# Mutating a minibinder against a hydrophobin

The target is a hydrophobin from Dendrothele bispora.

Target sequence: MFNRLSTLVATIALAMAVAKAQCATGSVAECCDTTIDVTTPADPFVEIILRLLGIPASTATGSVGIDCQPGSDCGDPLCCTTAATVNIPILGGLTPVAAGCVPA

Starting binder sequence: DREKFWERFKSNPEYSKHFDPFEEFFERFKRRLRNARERRRSGGRFSFREFGRDFMEMFEEHVRENGIRFDSEEAFDELALAFMLYFFQAFKN

Computed backbone of the complex, before any changes:
Amino acid sequence: MFNRLSTLVATIALAMAVAKAQCATGSVAECCDTTIDVTTPADPFVEIILRLLGIPASTATGSVGIDCQPGSDCGDPLCCTTAATVNIPILGGLTPVAAGCVPA
Amino acid sequence: DREKFWERFKSNPEYSKHFDPFEEFFERFKRRLRNARERRRSGGRFSFREFGRDFMEMFEEHVRENGIRFDSEEAFDELALAFMLYFFQAFKN
């Protein structure tokens, strides 16, 4: 009884840790409504997003995400090196975006 | 909404001096979106990447054609992104 209970607790914790630990150190889990690959050369609108995030285009890889939320409970979870909210006053507020994203 | 979008646009002195050309662009791109929605209802596929490329091509051409100049690259970037995301949200709904 005791050994089985400890095994269950450890298994659940390990499974939860695996779900959370799908991103490399320095990346965060994100779920985004829209993703766009960063090409070489990058599309002009992708370059705009990167500049507003303060990311040099020369260092940008993977994809950019728009309307993102922290987490991995979605159809296409991502691991992103940057996650921030961009203030766009004409739109009336903040847009959550991510960059350096790869599939989790 | 559109009225609040233009109110915020006009509150920026750099943008508001170009109101007429940007209102013209807004109406041109709105018509293009209407056509894209028609294609989507009839089974056409539409992607944000293609939407963004089309938007940027038209936006940059319109800026050039009207001789519009910005004080900074950041002013251009913010305005382009604001218009693009405004239309993308409207297109999704």
């Amino acid at each position: 009884m005791f050994n089985r209970l400890s095994t269950l607790v450890a298994t659940i914790a390990l499974a939860m840790a695996v779900a959370k630990a799908q991103c490399a150190t320095g990346s965060v889990a994100e779920c985004c409504d829209t993703t766009i690959d960063v090409t070489t050369p990058a599309d002009p609108f992708v370059e705009i997003i990167l500049r507003l995030l303060g990311i040099p285009a020369s260092t940008a890889t993977g994809s950019v995400g728009i309307d993102c939320q922290p987490g991995s409970d979605c159809g296409d979870p991502l691991c992103c090196t940057t996650a921030a909210t961009v203030n766009i006053p004409i739109l009336g507020g903040l847009t959550p975006v991510a960059a350096g994203c790869v599939p989790a | 909404d559109r009225e609040k979008f233009w109110e915020r646009f006009k509150s920026n002195p750099e943008y508001s001096k170009h109101f007429d050309p940007f209102e013209e662009f807004f109406e041109r791109f709105k018509r293009r979106l209407r056509n894209a929605r028609e294609r989507r209802r009839s089974g056409g596929r539409f992607s944000f990447r293609e939407f963004g490329r089309d938007f940027m091509e038209m936006f940059e051409e319109h800026v050039r054609e009207n001789g519009i100049r910005f004080d900074s690259e950041e002013a251009f970037d913010e305005l382009a992104l604001a218009f693009m995301l405004y239309f993308f949200q409207a297109f999704k709904n």

Every structure and binding effect described here is inferred by computation, and none is measured.

## Mutant 1: R49F+Y86M

Q: Is R49F+Y86M an upgrade?

A: No, it is a predicted downgrade, so the starting design stays. In binder helix 3, R49 forms a salt bridge with target D43. F49 still touches D43 and makes a backbone hydrogen bond, but offers no charge, and binder R53 loses its own bridge to D43. Y86M, in helix 4, gives up only a faint touch on target L91. Lost charge pairing is the likelier cause, though neither mutation is tested alone.

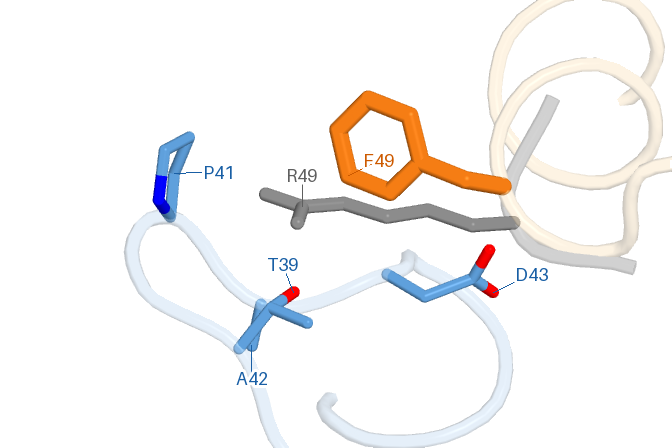
R49F near target T39, P41, A42 and D43, with the old binder laid onto the new pose, the old side chain gray, the new one orange and target residues blue. Here and below, any dashes link polar atoms that lie close in one sampled model; a bond that most other predictions lack is treated as absent in the text.

## Mutant 2: M84D

Q: Is binding to the target worse or better with M84D?

A: Far worse, by prediction, and the mutation is dropped. Binder M84, in helix 4, rests against target F45. With aspartate there, the binder cannot be placed reliably on the target. Burying a negative charge beside an aromatic ring probably costs too much.

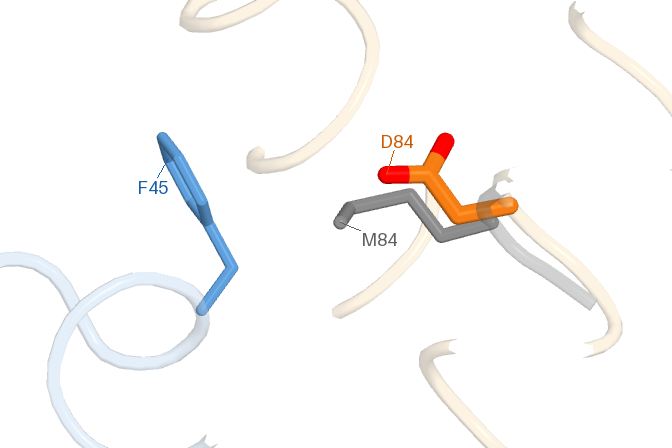
M84D beside target F45, with the mutant laid onto the earlier design's pose.

## Mutant 3: A80G

Q: Does A80G reduce the binder's affinity for the target?

A: Yes, predicted affinity falls sharply, so alanine stays. Binder A80, in helix 4, only grazes target I48, and glycine makes no lasting contact. Elsewhere, binder K92 loses its salt bridge to target D33. The small local contact hardly explains the drop; glycine's flexibility may destabilize the helix.

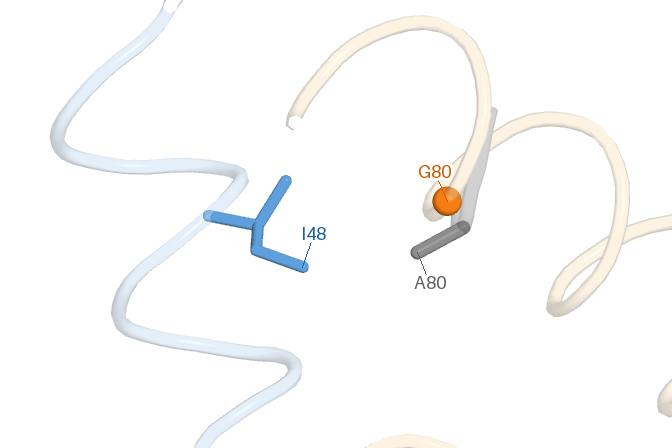
A80G beside target I48.

## Mutant 4: E78K

Q: Should I expect E78K to leave binding intact, or change it?

A: Expect a change for the better. Binder E78, in helix 4, lies against target P89. K78 instead reaches target L52 and hydrogen-bonds to the backbone of N87. Lysine seems to suit this spot because it combines a long nonpolar stem with a tip that donates hydrogen bonds. This mutant becomes the best design so far.

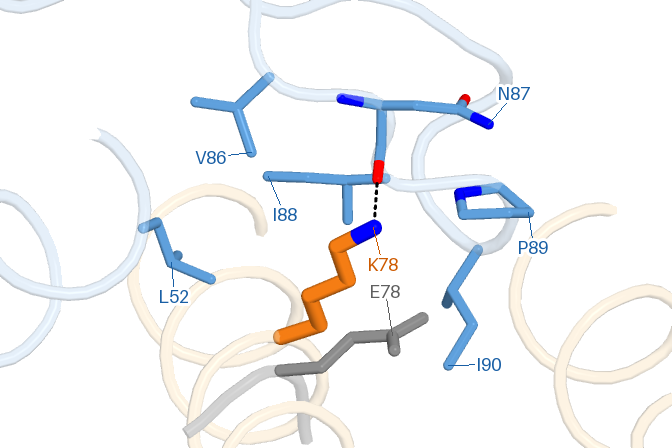
E78K among target L52, N87, P89 and their neighbors.

## Mutant 5: Y15K+K78N

Q: Would Y15K+K78N tighten or loosen the grip on the target?

A: It is predicted to loosen it greatly, and neither mutation is kept. Beforehand, binder Y15 in helix 2 leans on target I90, while K78 engages target L52 and N87. The mutant has no trustworthy bound structure. A charge beside I90 could hurt, as could asparagine's shorter reach, but the effects cannot be separated.

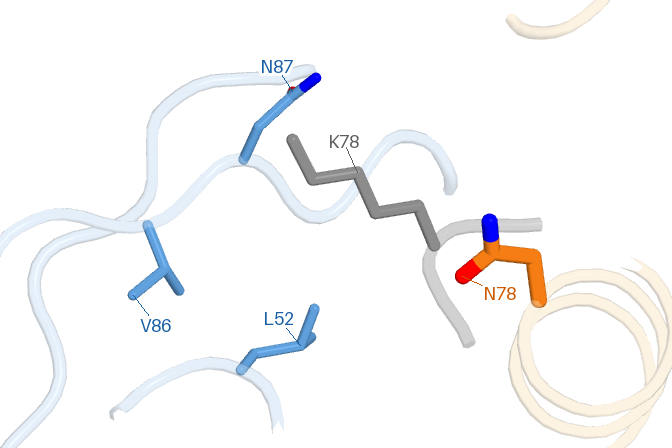
K78N near target L52, V86 and N87.

## Mutant 6: R8A

Q: Is R8A an upgrade?

A: No, it is computed to be a downgrade, so arginine stays. Binder R8, in helix 1, touches target I90 and G92 and hydrogen-bonds to the I90 backbone. Alanine still touches I90, but loses both G92 and the hydrogen bond, which plausibly explains the decline.

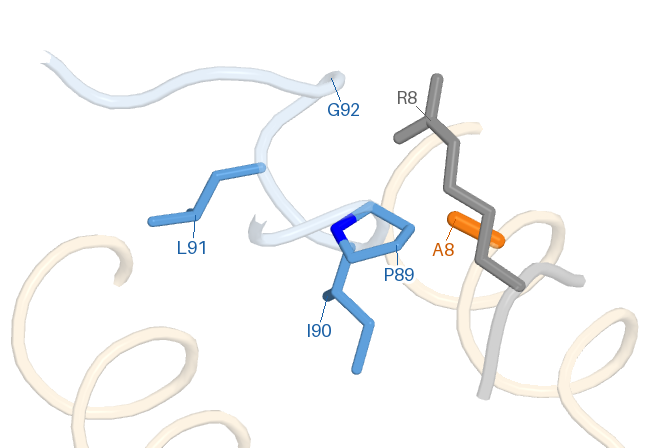
R8A beside target P89, I90, L91 and G92.

## Mutant 7: D71E+M84L

Q: Is binding worse or better with D71E+M84L?

A: Predicted binding is better, and both mutations join E78K in the best design so far. Binder position 71 sits in a loop and makes no lasting target contact either way. L84 meets target F45, as methionine does. Leucine keeps that contact nonpolar with a less flexible side chain, which may help, but the contacts do not show which mutation is responsible.

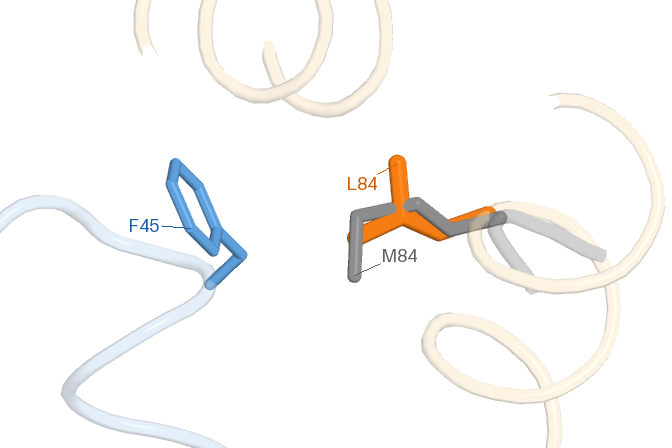
M84L beside target F45.

## Mutant 8: D77N

Q: Does D77N reduce the binder's affinity for the target?

A: Yes, modelled affinity drops steeply, and the mutation is discarded. Binder D77, in helix 4, lies against target I48 and L52 and forms a salt bridge with R51. N77 keeps only L52, and the binder shifts on the target. Since asparagine is nearly the same size as aspartate, the missing negative charge is the likely cause.

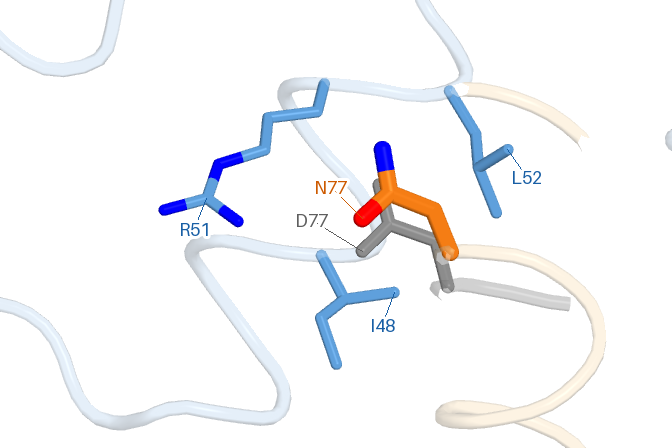
D77N near target I48, R51 and L52.

## Mutant 9: F5Y+F76I

Q: Should I expect F5Y+F76I to leave binding intact, or change it?

A: Expect a large change for the worse; both phenylalanines stay. Binder position 5, in helix 1, touches target I90 with either ring, while F76I, in helix 4, loses a glancing contact with target I48. Binder F48 and M56 also slip off target T34 and F45, respectively. The local contacts explain little, though either mutation might disturb the binder's own packing.

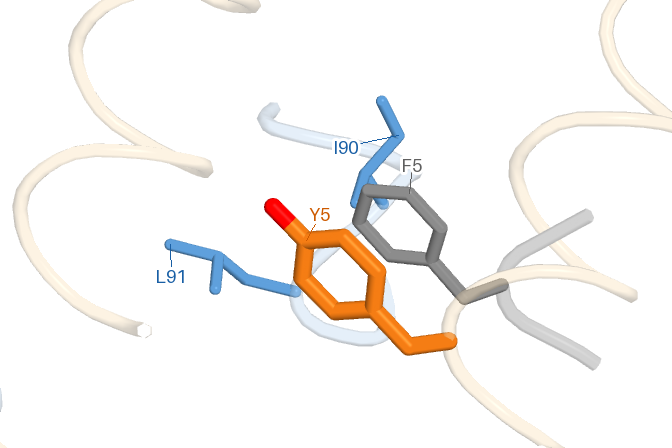
F5Y beside target I90 and L91.

## Mutant 10: R49Y+L79M

Q: Would R49Y+L79M tighten or loosen the grip?

A: The modelled grip is much looser, so the pair is dropped. Binder Y49 spreads over target P41, A42 and D43 but gives up arginine's salt bridge, and binder M56 loses target F45 and I48. Position 79, in helix 4, only brushes target I90 before and after. As with R49F, a ring seems a poor substitute for the charge, although a second mutation clouds both cases.

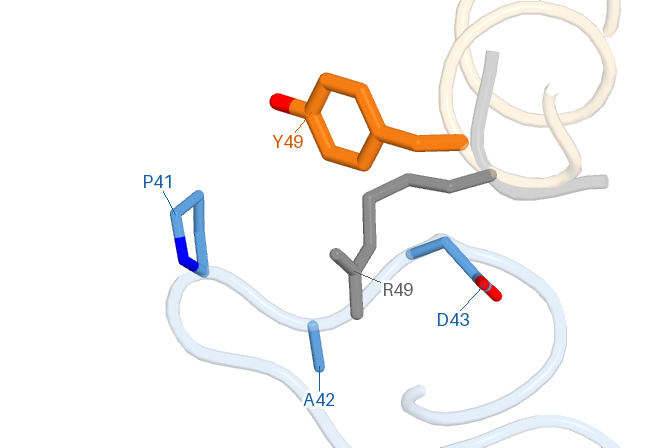
R49Y near target P41, A42 and D43, with the old binder laid onto the new pose.

## Mutant 11: A80S+A82V

Q: Is A80S+A82V an upgrade?

A: No, it is a severe predicted downgrade, and both alanines stay. In binder helix 4, A80 skims target I48 and A82 nestles against target I90 and L91. No reliable binding arrangement emerges for the mutant. Valine may crowd a tight spot, and both replacements favor helices less than alanine does.

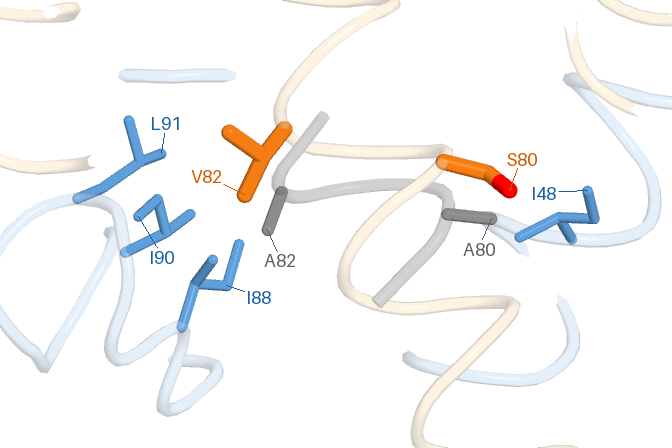
A80S+A82V near target I48, I88, I90 and L91.

## Mutant 12: R53L+D77W

Q: Is binding worse or better with R53L+D77W?

A: Much worse in the prediction, and neither mutation carries forward. In binder helix 3, R53L trades a salt bridge with target D43 for contact with P44. Binder W77 covers target I48, R51 and L52 but cannot form a salt bridge with R51. Added nonpolar bulk apparently fails to make up for the lost charge pairs.

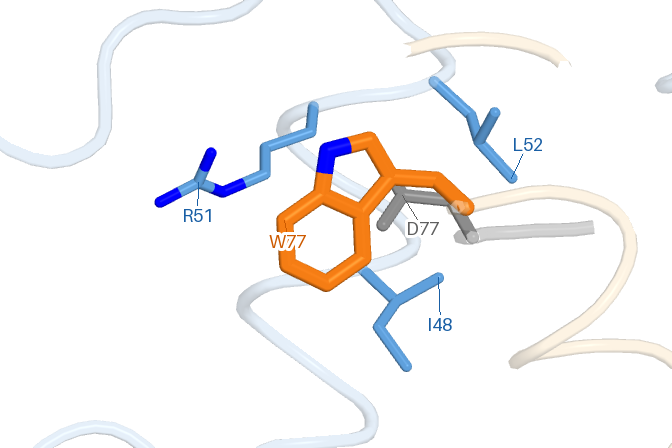
D77W near target I48, R51 and L52.

## Mutant 13: F48Y+Q89R

Q: Does F48Y+Q89R reduce the binder's affinity for the target?

A: No, predicted affinity increases, and both mutations enter the best design so far. In binder helix 4, Q89 scarcely reaches target D67, whereas R89 forms a salt bridge with it. In helix 3, F48 touches target T34, I36, F45 and I66; Y48 keeps only T34, but binder F88 now meets F45 and I66. The new charge pair, the repacking or both could supply the gain.

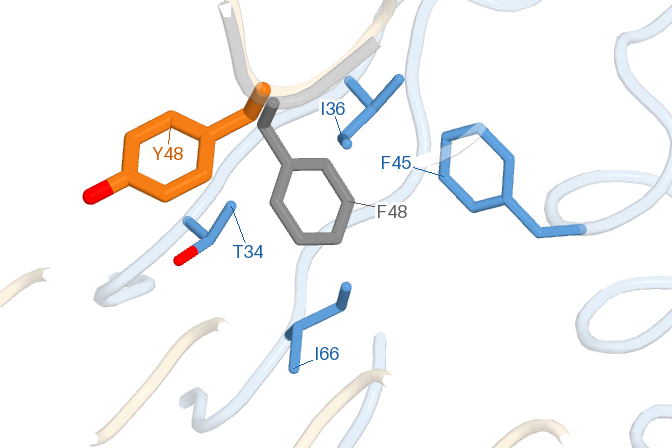
F48Y among target T34, I36, F45 and I66.

## Mutant 14: R8N+M56K

Q: Should I expect R8N+M56K to leave binding intact, or change it?

A: Expect it to become far worse; the pair is not kept. Binder N8 loses target G92 but still hydrogen-bonds to the target backbone, at P89 and I90. Binder M56, in helix 3, covers target P44, F45 and I48, while K56 retains only P44. A charge on this oily patch is a likely problem, though R8N may contribute.

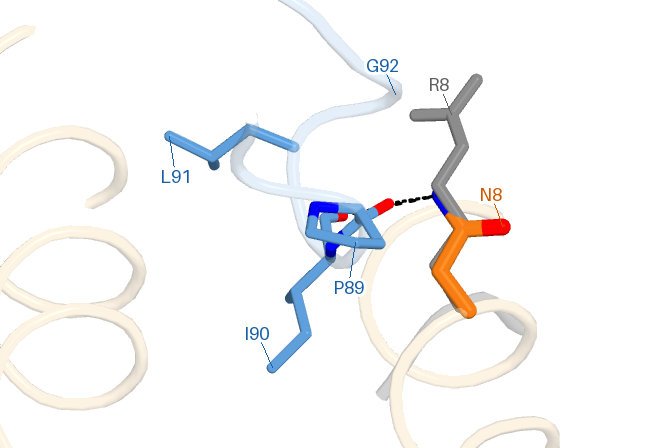
R8N beside target P89, I90, L91 and G92.

## Mutant 15: N12D+R40Y

Q: Would N12D+R40Y tighten or loosen the grip?

A: Neither, the prediction suggests, and the best design so far stays unchanged. Binder position 12 lies in a loop and position 40 in helix 2. Neither holds a lasting contact with the target before or after, which fits the neutral result.

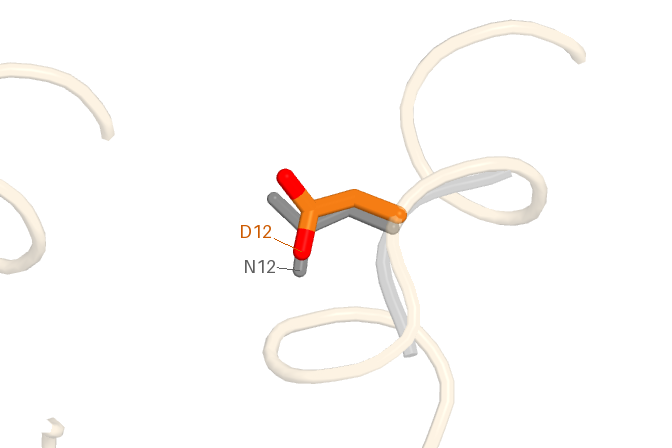
N12D, with no target residue close enough to be drawn.

## Mutant 16: S47N

Q: Is S47N an upgrade?

A: No, it is a modelled downgrade, so serine stays. Neither side chain at this binder loop position stays in touch with the target, so contacts do not explain the loss. Serine might help set up the adjoining start of helix 3.

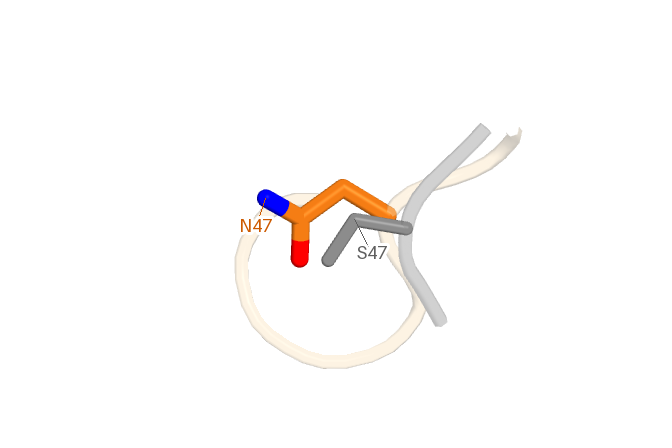
S47N, with no target residue near enough to show.

## Mutant 17: D77G+K78Y

Q: Is binding worse or better with D77G+K78Y?

A: Computed binding is far worse, and both mutations are dropped. Binder Y78 leaves target L52 and N87 for I88, P89 and I90, hydrogen-bonding to the I90 backbone. Binder G77 merely grazes target I48, and target R51 loses its salt bridges to both D77 and E73 of the binder. Together with D77N, this points to the lost charge pairing, though glycine's flexibility or the tyrosine may add to the cost.

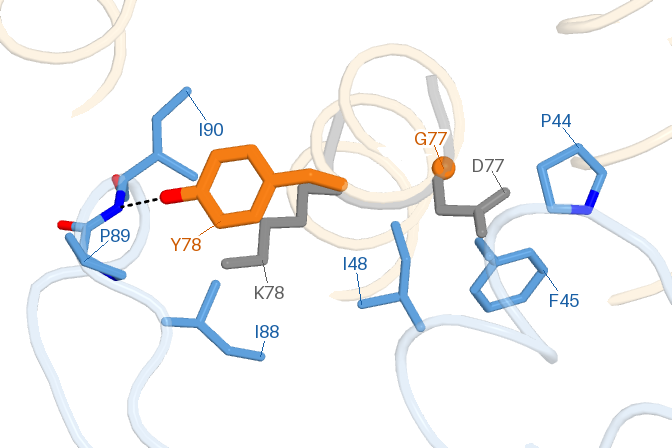
D77G+K78Y near target F45, I48, I88, P89 and I90, with the old binder laid onto the new pose.

## Mutant 18: F88L

Q: Does F88L reduce the binder's affinity for the target?

A: No, predicted affinity seems steady, and the mutation is not adopted. Binder F88, in helix 4, rests on target F45 and I66, whereas leucine makes no lasting target contact. The ring's contacts therefore appear dispensable: a residue can touch the target without contributing much.

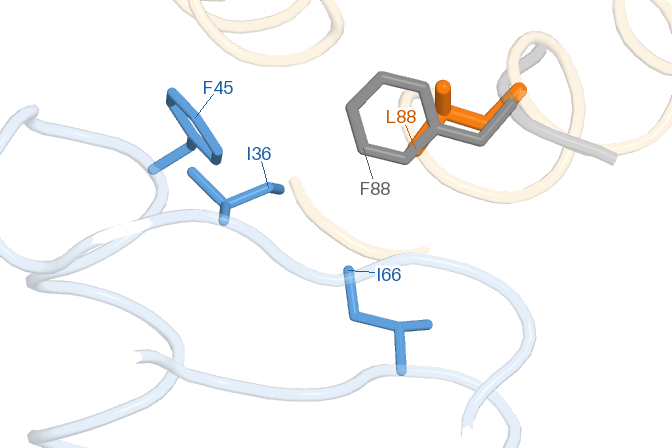
F88L near target I36, F45 and I66.

## The final design

The best design overall carries F48Y+D71E+E78K+M84L+Q89R. It is predicted to bind far better than the starting design, and its interface is modelled with confidence.

Final binder sequence: DREKFWERFKSNPEYSKHFDPFEEFFERFKRRLRNARERRRSGGRFSYREFGRDFMEMFEEHVRENGIRFESEEAFDKLALAFLLYFFRAFKN

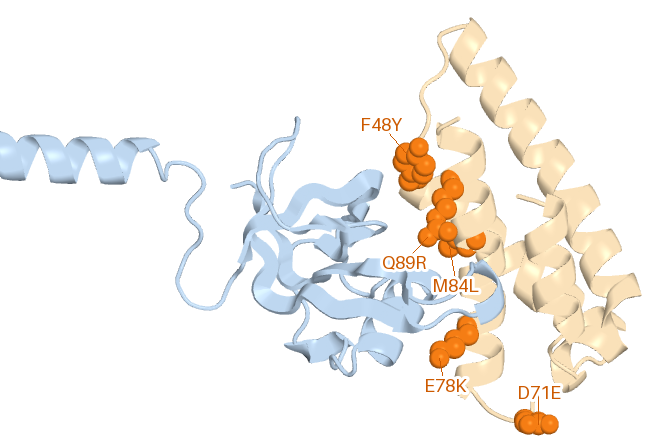
The whole final complex, with the target pale blue, the binder pale orange and the side chains that differ from the start as orange spheres.

## What this target wants from a binder

The predictions favor nonpolar side chains over the target's oily surfaces. Binder M56, L81 and L84 cover the patch around target F45, I48 and I49, while binder F5, F9, Y15, A82 and L85 surround target I90 and L91. Alanine is favored at binder positions 80 and 82, probably for its small size and its support of helix 4.

Around that core, they favor complementary charges: acidic D77 and E73 facing target R51, basic R49 and R53 near target D43, and R89 facing target D67. The evidence is clearest for D77, where even asparagine fares far worse. Long hydrogen-bond donors at binder positions 8 and 78 reach the target backbone at I90 and N87.

The predictions argue against charges at binder positions 56 and 84, glycine in helix 4, and trading salt bridges for bulky nonpolar contacts, although several of these lessons rest on paired mutations. Positions with little or no target contact also deserve care, as S47N and A80G show.